# Mutating an antibody against a YHS domain

The target is a YHS domain-containing protein from Verrucomicrobiota, possibly just one domain of it: MKFLTLLATILAPLSLNAADAKPAYPLTTCLVSGEKLGGMGAPYVFTYEGREIQLCCEHCKATFEKNPAKYLKVLDNAGKTH

The starting binder is an antibody Fv: VH: QVQLVQSGAEVKKPGSSVKVSCKASGGSLNDRNVSWVRQAPGQGLEWMGWIIPLLDLANYAQKFQGRVIITADESSNTAYMELNSLKSEDTAVYYCAKPDGYLYYSSSDDNYDAFNIWGQGTMVTVSS VL: DIVLTQTPLSLPVSLGDQASISCRSSQSLLDSYGNNYLHWYLQKPGQSPKLLIYKASNRFSGVPDRFSGSGSGTDFTLKISRVEAEDLGVYFCSQDLRIKRITFGAGTKLELK

Computed backbone of the complex, before any changes:
Amino acid sequence: MKFLTLLATILAPLSLNAADAKPAYPLTTCLVSGEKLGGMGAPYVFTYEGREIQLCCEHCKATFEKNPAKYLKVLDNAGKTH
Amino acid sequence: QVQLVQSGAEVKKPGSSVKVSCKASGGSLNDRNVSWVRQAPGQGLEWMGWIIPLLDLANYAQKFQGRVIITADESSNTAYMELNSLKSEDTAVYYCAKPDGYLYYSSSDDNYDAFNIWGQGTMVTVSS
Amino acid sequence: DIVLTQTPLSLPVSLGDQASISCRSSQSLLDSYGNNYLHWYLQKPGQSPKLLIYKASNRFSGVPDRFSGSGSGTDFTLKISRVEAEDLGVYFCSQDLRIKRITFGAGTKLELK
């Protein structure tokens, strides 16, 4: 799904071209549960407002959606650290 | 190099509570899970729970549900473990411990969750 | 909870001996990506535990190469090719396949005969 990663984020085209950055998902853990991504089978992956989100399982999505700003801050901080 | 420094030893009576602190220096406490592990004299290690400070998310081992509260204070870079309704069998050394690094991968070979950073331990003695 | 069973509980040795410590898990510690979430720690007298081996077989930074870990799924082994005095203490295996279910083995005391 090259298009979704490369071209799916409006922010990525502002600073990058198609060949230069396909950042891996920055976190090793579920934003909602704290469990390891992959420990319960393949991560549940979806797009929220142009951003890729990975959770340990599908039922965590409802919790994410109750307060997305809380969890998106964590993703932003992971980007700022490196 | 992150270091974890814990509060000093405490002597408590049965039925009371204790709150142990774990202050990080040389790096942020917020970047990974911080666990509490205890060790009764002459016994093995027992995981009590963790907090992920950025998420304000704590989880507890079933044995300690209802008696332990783990919190963190971002401004002081300190985690806390409070154990309530103390009994003599709660006499132990209490450690805070965490993995090194960040919530993200810098490379696949650096991705480990094992506890490589440990506090010095806090002896809590519960006696009447 | 996932139970980790260490054998032996006490391992008397002479310096220079080879030592082998077993850790068996009540459930597989292998995730869907092929990682084994089994770690080994050494606790020397009066000290905090220190990480030796993570994910079954990876030596942590600064750990001598006389330490090696092996195994997969439910059966894991820590080996010391030639025991030195600084290796004496209690060895713990630990698992964190599910972070909410972190557990430790009971420990193996490596001590002089």

The site is mostly loop, bordered by a helix. Initially, heavy CDR-H2 touches target Leu31, Ser33 and the helical Val74, while CDR-H3 follows the target's backbone at Pro26 and Thr28. The light chain gathers around the target's charged pair, Glu35 and Lys36.

Numbering runs sequentially along each chain. Antibody residues are marked heavy or light; unmarked residues belong to the target. Every structure and outcome here is a computer prediction, with nothing measured.

## Heavy L55W/Y104H

Problem: What do heavy L55W/Y104H, in CDR-H2 and CDR-H3, do to the starting design?

Solution: It ranks worse. Heavy Leu55 originally rests on Leu31 and Val74, and heavy Tyr104 on Ala78 and His82. The mutant cannot be placed reliably. Tryptophan may be too bulky, but either mutation could be responsible.

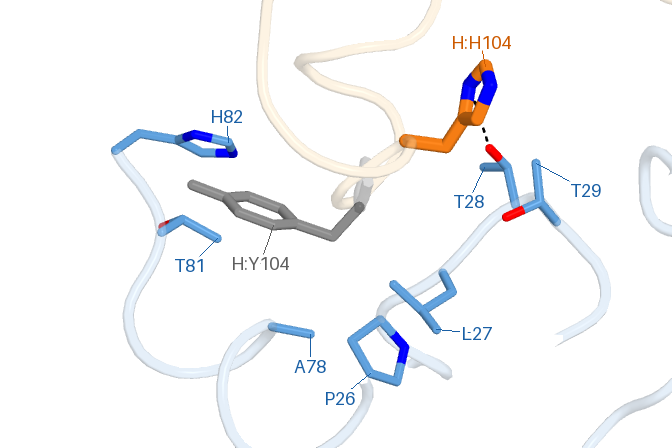
Heavy Y104H near Ala78 and His82, with the old side chain gray, the new one orange and target residues blue. Each close-up shows one of several predicted models, with close polar atoms joined by dashes; the discussion ignores those that don't recur across predictions.

## Heavy N111Y, light I99L

Problem: How does the CDR-H3 mutation heavy N111Y fare with light I99L in CDR-L3?

Solution: The ranking holds about level, so neither is kept. Light Leu99 preserves isoleucine's contacts with Glu35 and also reaches Lys36. Heavy position 111 loses its faint touch on Thr28, and heavy Tyr102 and Tyr104 leave His82.

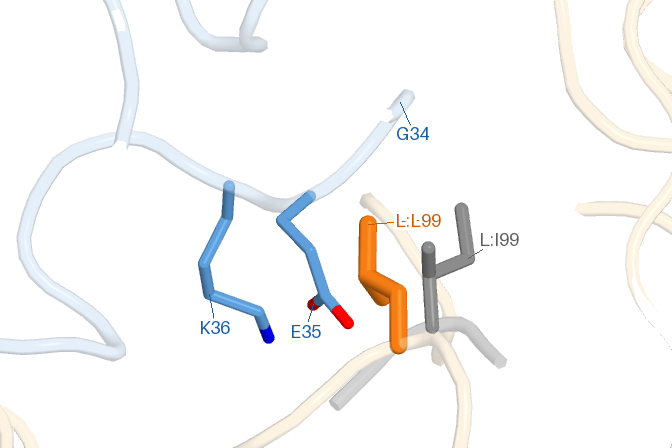
Light I99L beside Glu35 and Lys36.

## Heavy Y105E, light D31K/R98Q

Problem: What happens when heavy Y105E and light D31K/R98Q alter charges in three loops?

Solution: The modelled interaction gets far weaker, and no dependable pose emerges. Glutamine cannot replace light Arg98's salt bridge to Glu35, a plausible cost. However, heavy Tyr105 against Thr28 and light Asp31 near Gly38 change too, so the cause stays open.

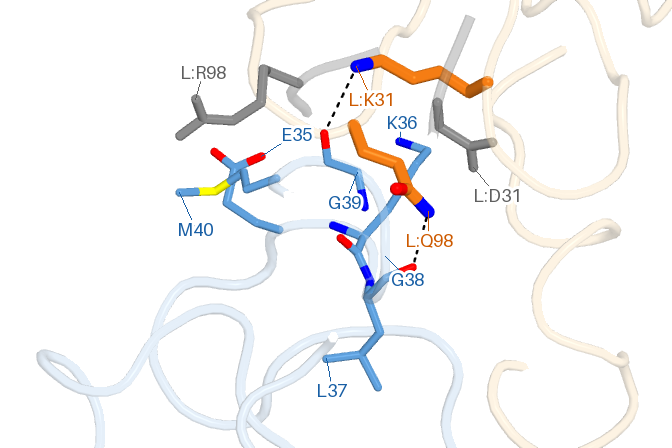
Light R98Q and D31K along the target loop from Glu35 to Met40.

## Heavy Y105K/A114G, light I99L

Problem: How do heavy Y105K/A114G in CDR-H3 combine with light I99L?

Solution: This design ranks better and becomes the working design. Heavy Lys105 retains tyrosine's backbone hydrogen bond to Pro26 and contact with Thr28, and now lies against Pro26 as well. Light Leu99 again adds Lys36, although heavy Asp113 and light Asp96 each lose a contact there. Heavy position 114 stays clear of the target. No one mutation can take the credit.

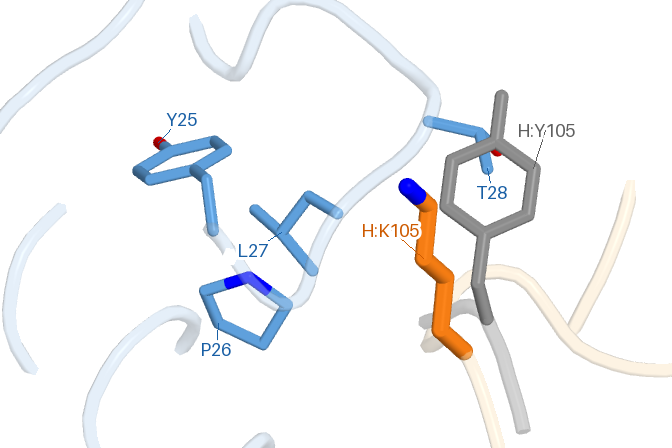
Heavy Y105K beside Pro26 and Thr28.

## Heavy I52L/L55M/D113L

Problem: Where do heavy I52L/L55M in CDR-H2 and heavy D113L in CDR-H3 take the working design?

Solution: It ranks worse, so they are dropped. Heavy Met55 adds Leu31 to the existing Val74 contact, but heavy position 52 stops brushing Gly34. Uncharged heavy Leu113 also forfeits aspartate's salt bridge to Lys36, which may contribute.

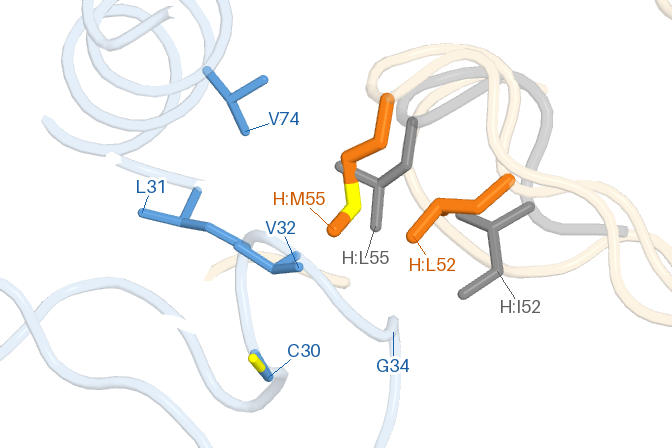
Heavy L55M and I52L near Leu31, Gly34 and Val74.

## Light D96S/L97A/L99P

Problem: What comes of changing CDR-L3 with light D96S/L97A/L99P?

Solution: The design ranks far worse and has no trustworthy pose. The original residues supply a salt bridge to Lys36, packing on Gly39 and a backbone hydrogen bond to Glu35, respectively. Proline lacks an amide hydrogen and restricts the backbone, making it a suspect, though an unproven one.

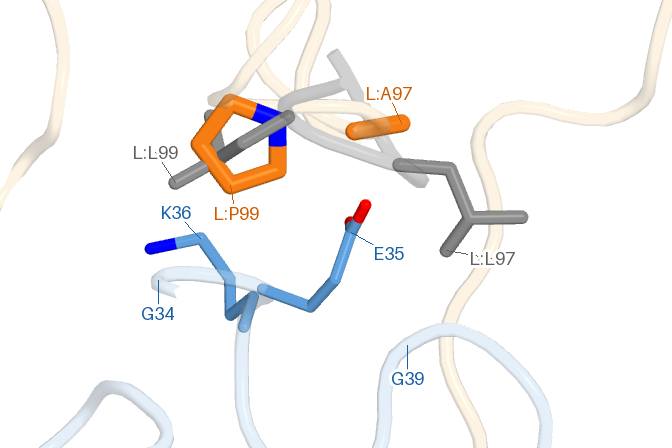
Light L99P and L97A near Glu35, Lys36 and Gly39.

## Heavy L57K, light Y37E

Problem: What is the effect of heavy L57K in CDR-H2 with light Y37E in CDR-L1?

Solution: The modelled interaction gets stronger, and both join the working design. Light Glu37 lies against Lys36 as tyrosine did, and its negative charge adds a salt bridge. Heavy Lys57 only grazes Val32 and Ser33, where leucine sat against Ser33.

The pose also shifts: heavy Leu54 gains Asn77 and heavy Leu55 gains Lys70 and Tyr71, while heavy Lys105 loses its bond to Pro26. Both the new charge pair and the added helix contact may help.

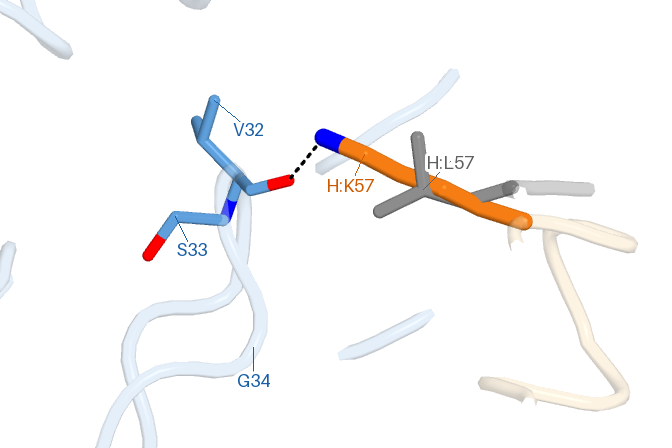
Heavy L57K beside Val32 and Ser33.

## Light K100S

Problem: Does shortening a CDR-L3 side chain through light K100S matter?

Solution: The ranking hardly moves, and lysine stays. Serine keeps the backbone bond to Glu35 and swaps packing for another hydrogen bond, while light Arg98 loses its salt bridge. These changes may offset each other.

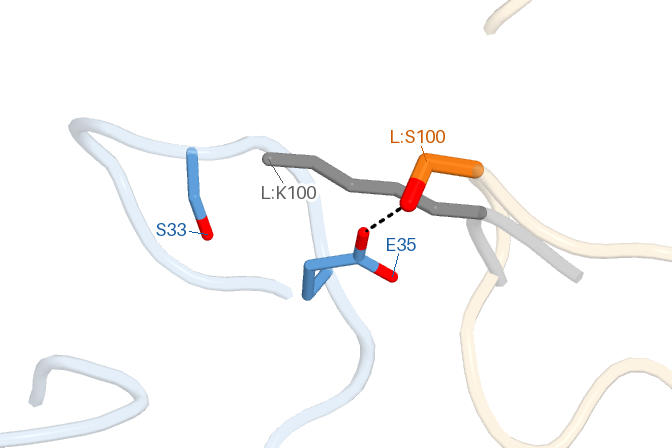
Light K100S near Ser33 and Glu35.

## Heavy N111Y

Problem: What does heavy N111Y do alone?

Solution: The design ranks about the same and is set aside. Tyrosine reaches Thr28, where asparagine had no lasting contact, but light Lys100 loses its backbone bond to Glu35. An extra contact need not bring a net gain.

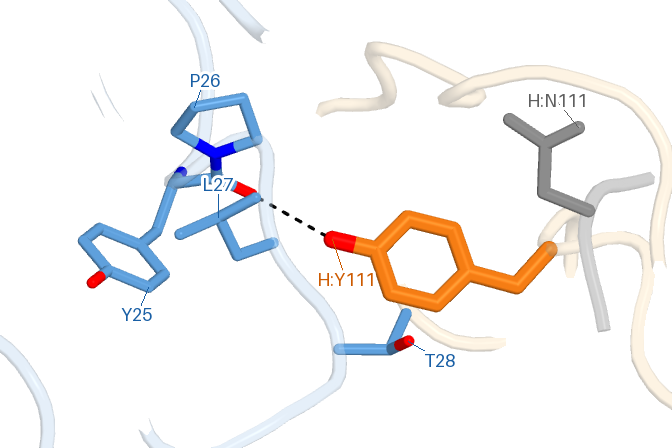
Heavy N111Y near Pro26 and Thr28.

## Heavy S107D, light N35L/N58H

Problem: How do heavy S107D and light N35L/N58H, spread over CDR-H3, CDR-L1 and CDR-L2, compare?

Solution: The modelled interaction is essentially unchanged, and none carries forward. That fits their placement: none of these positions holds the target steadily, before or after.

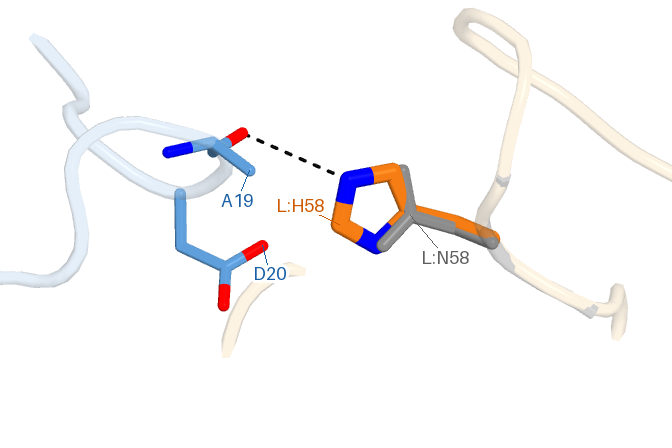
Light N58H with Ala19 and Asp20, the old binder overlaid on the new pose.

## Light D31K

Problem: What follows from reversing a CDR-L1 charge with light D31K alone?

Solution: The design ranks worse, so aspartate remains. Lysine keeps the Gly38 contact, adds Gly39 and hydrogen-bonds to Leu37's backbone. However, light Ser32 loses packing on Gly38, and light Tyr33 on Leu37. A positive charge may also be unwelcome near Lys36.

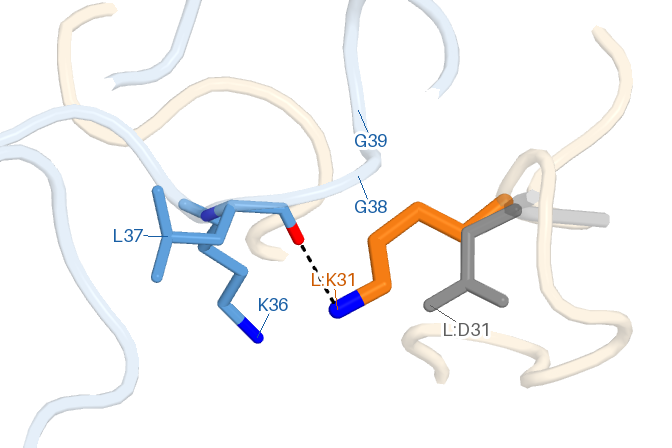
Light D31K beside Lys36, Leu37, Gly38 and Gly39.

## Light L97E/L99T

Problem: How does CDR-L3 respond to the polar mutations light L97E/L99T?

Solution: The modelled interaction becomes much weaker, and both are discarded. Light Glu97 loses leucine's contact with Gly39. Light Thr99 merely skims Glu35, giving up the backbone bond and the packing on Lys36. Greasy side chains seem better suited to covering this loop.

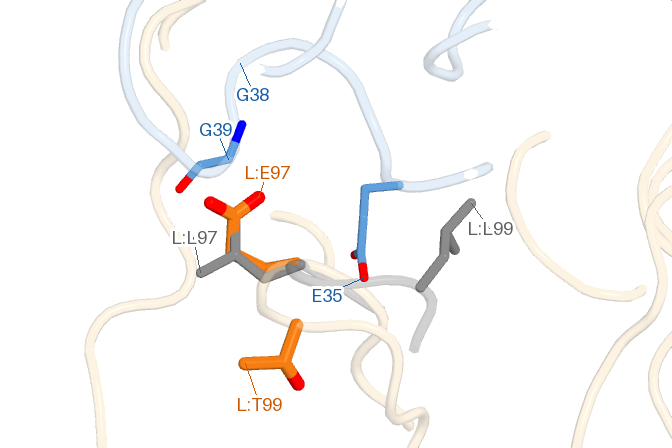
Light L99T and L97E near Glu35, Gly38 and Gly39, the old binder overlaid on the new pose.

## Heavy P99L

Problem: What does heavy P99L do at the base of CDR-H3?

Solution: It ranks about level and is not adopted. Neither residue steadily touches the target. The pose moves and heavy Asp113 loses contacts with Thr28 and Lys36, at no evident cost.

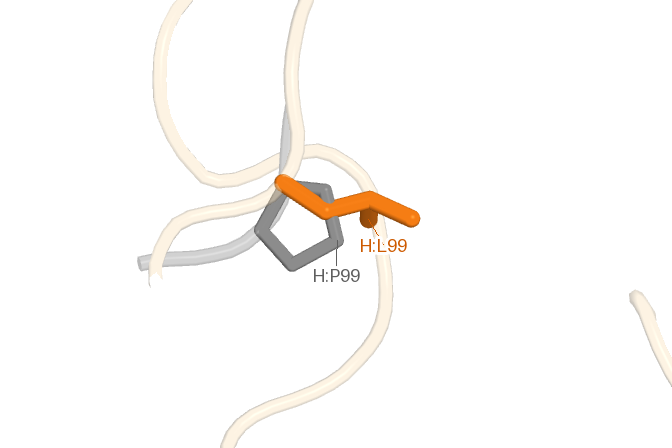
Heavy P99L, with no target residue near enough to show.

## Heavy L55P/S107D, light Y54R

Problem: What results from heavy L55P/S107D with the framework mutation light Y54R?

Solution: This design ranks far worse and is dropped. Heavy Pro55 still meets Lys70 and Val74 but loses Tyr71, while the other two positions remain off the interface. Since heavy S107D appeared in a neutral design, proline distorting CDR-H2 is plausible, although light Y54R could act indirectly.

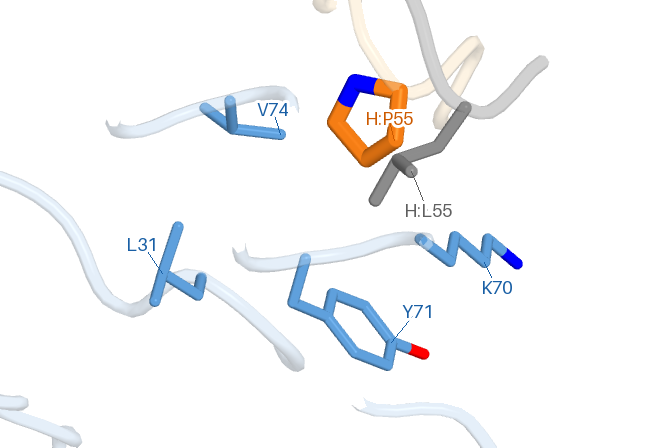
Heavy L55P near Lys70, Tyr71 and Val74.

## Light D96S

Problem: How does light D96S fare by itself?

Solution: It ranks better and enters the working design. Serine hardly touches Lys36, giving up aspartate's salt bridge and backbone hydrogen bond. Meanwhile, heavy Tyr102 leaves His82 and settles on Thr28, hydrogen-bonding to its side chain and backbone.

With light Glu37 already paired to Lys36, the aspartate may be dispensable, though the local contacts do not explain the gain. This mutation earlier belonged to a much poorer design, with different partners and no light Glu37.

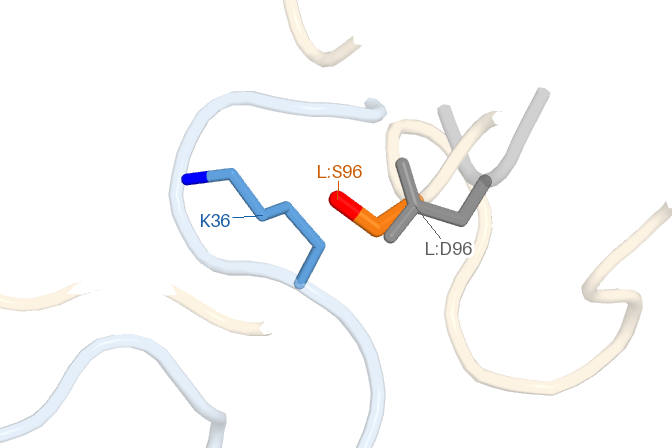
Light D96S beside Lys36.

## Heavy I52L

Problem: What does exchanging isomers with heavy I52L do alone?

Solution: The modelled interaction gets far weaker, so isoleucine stays. It only brushes Gly34 and Val74, yet with leucine, which grazes Thr29 instead, the pose shifts. Heavy Asn30 loses its bond to Asn77, and heavy Leu54 loses Lys73 and Asn77. Isoleucine's branching may support the loop shape that meets the helix.

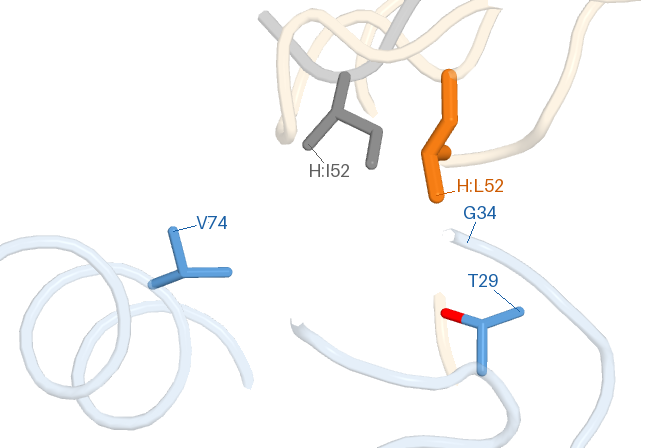
Heavy I52L near Thr29, Gly34 and Val74.

## The best design

The best design carries heavy L57K/Y105K/A114G and light Y37E/D96S/I99L. It ranks far better than the start, with moderate confidence in its predicted interface.

Its sequence is: VH: QVQLVQSGAEVKKPGSSVKVSCKASGGSLNDRNVSWVRQAPGQGLEWMGWIIPLLDKANYAQKFQGRVIITADESSNTAYMELNSLKSEDTAVYYCAKPDGYLYKSSSDDNYDGFNIWGQGTMVTVSS VL: DIVLTQTPLSLPVSLGDQASISCRSSQSLLDSYGNNELHWYLQKPGQSPKLLIYKASNRFSGVPDRFSGSGSGTDFTLKISRVEAEDLGVYFCSQSLRLKRITFGAGTKLELK

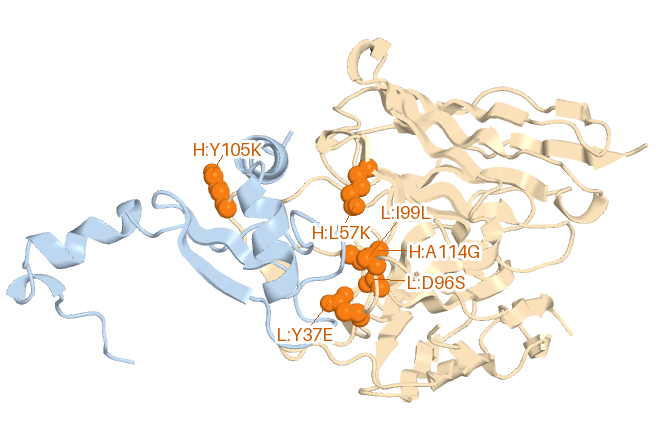
The whole complex, with the target pale blue, the binder pale orange and mutated side chains as orange spheres.

## What this target wants

Around Lys36, the predictions favor acidic partners at light 31 and 37, both of which form salt bridges in the best design. With those present, light 96 does better as serine than as aspartate. Neighbouring Glu35 pairs with light Arg98 and bonds to the backbone at light 99 and 100. Leucines at light 97 and 99 cover this loop, and light Tyr33 lies across Leu37, Gly38 and Pro43.

At the helix, the predictions favor aliphatic side chains: heavy Leu54 and Leu55 against Val74, apparently supported by heavy Ile52. Thr28 takes hydrogen bonds from heavy Tyr102 and Asp113, with the tyrosine ring also covering Pro26, Leu27 and Ala78.

The clearest mutations to avoid are heavy I52L and light D31K, each of which ranks worse alone. Replacing heavy Leu55, or putting proline or polar residues in place of the CDR-L3 leucines, also looks unfavorable, although those changes appear only in combinations.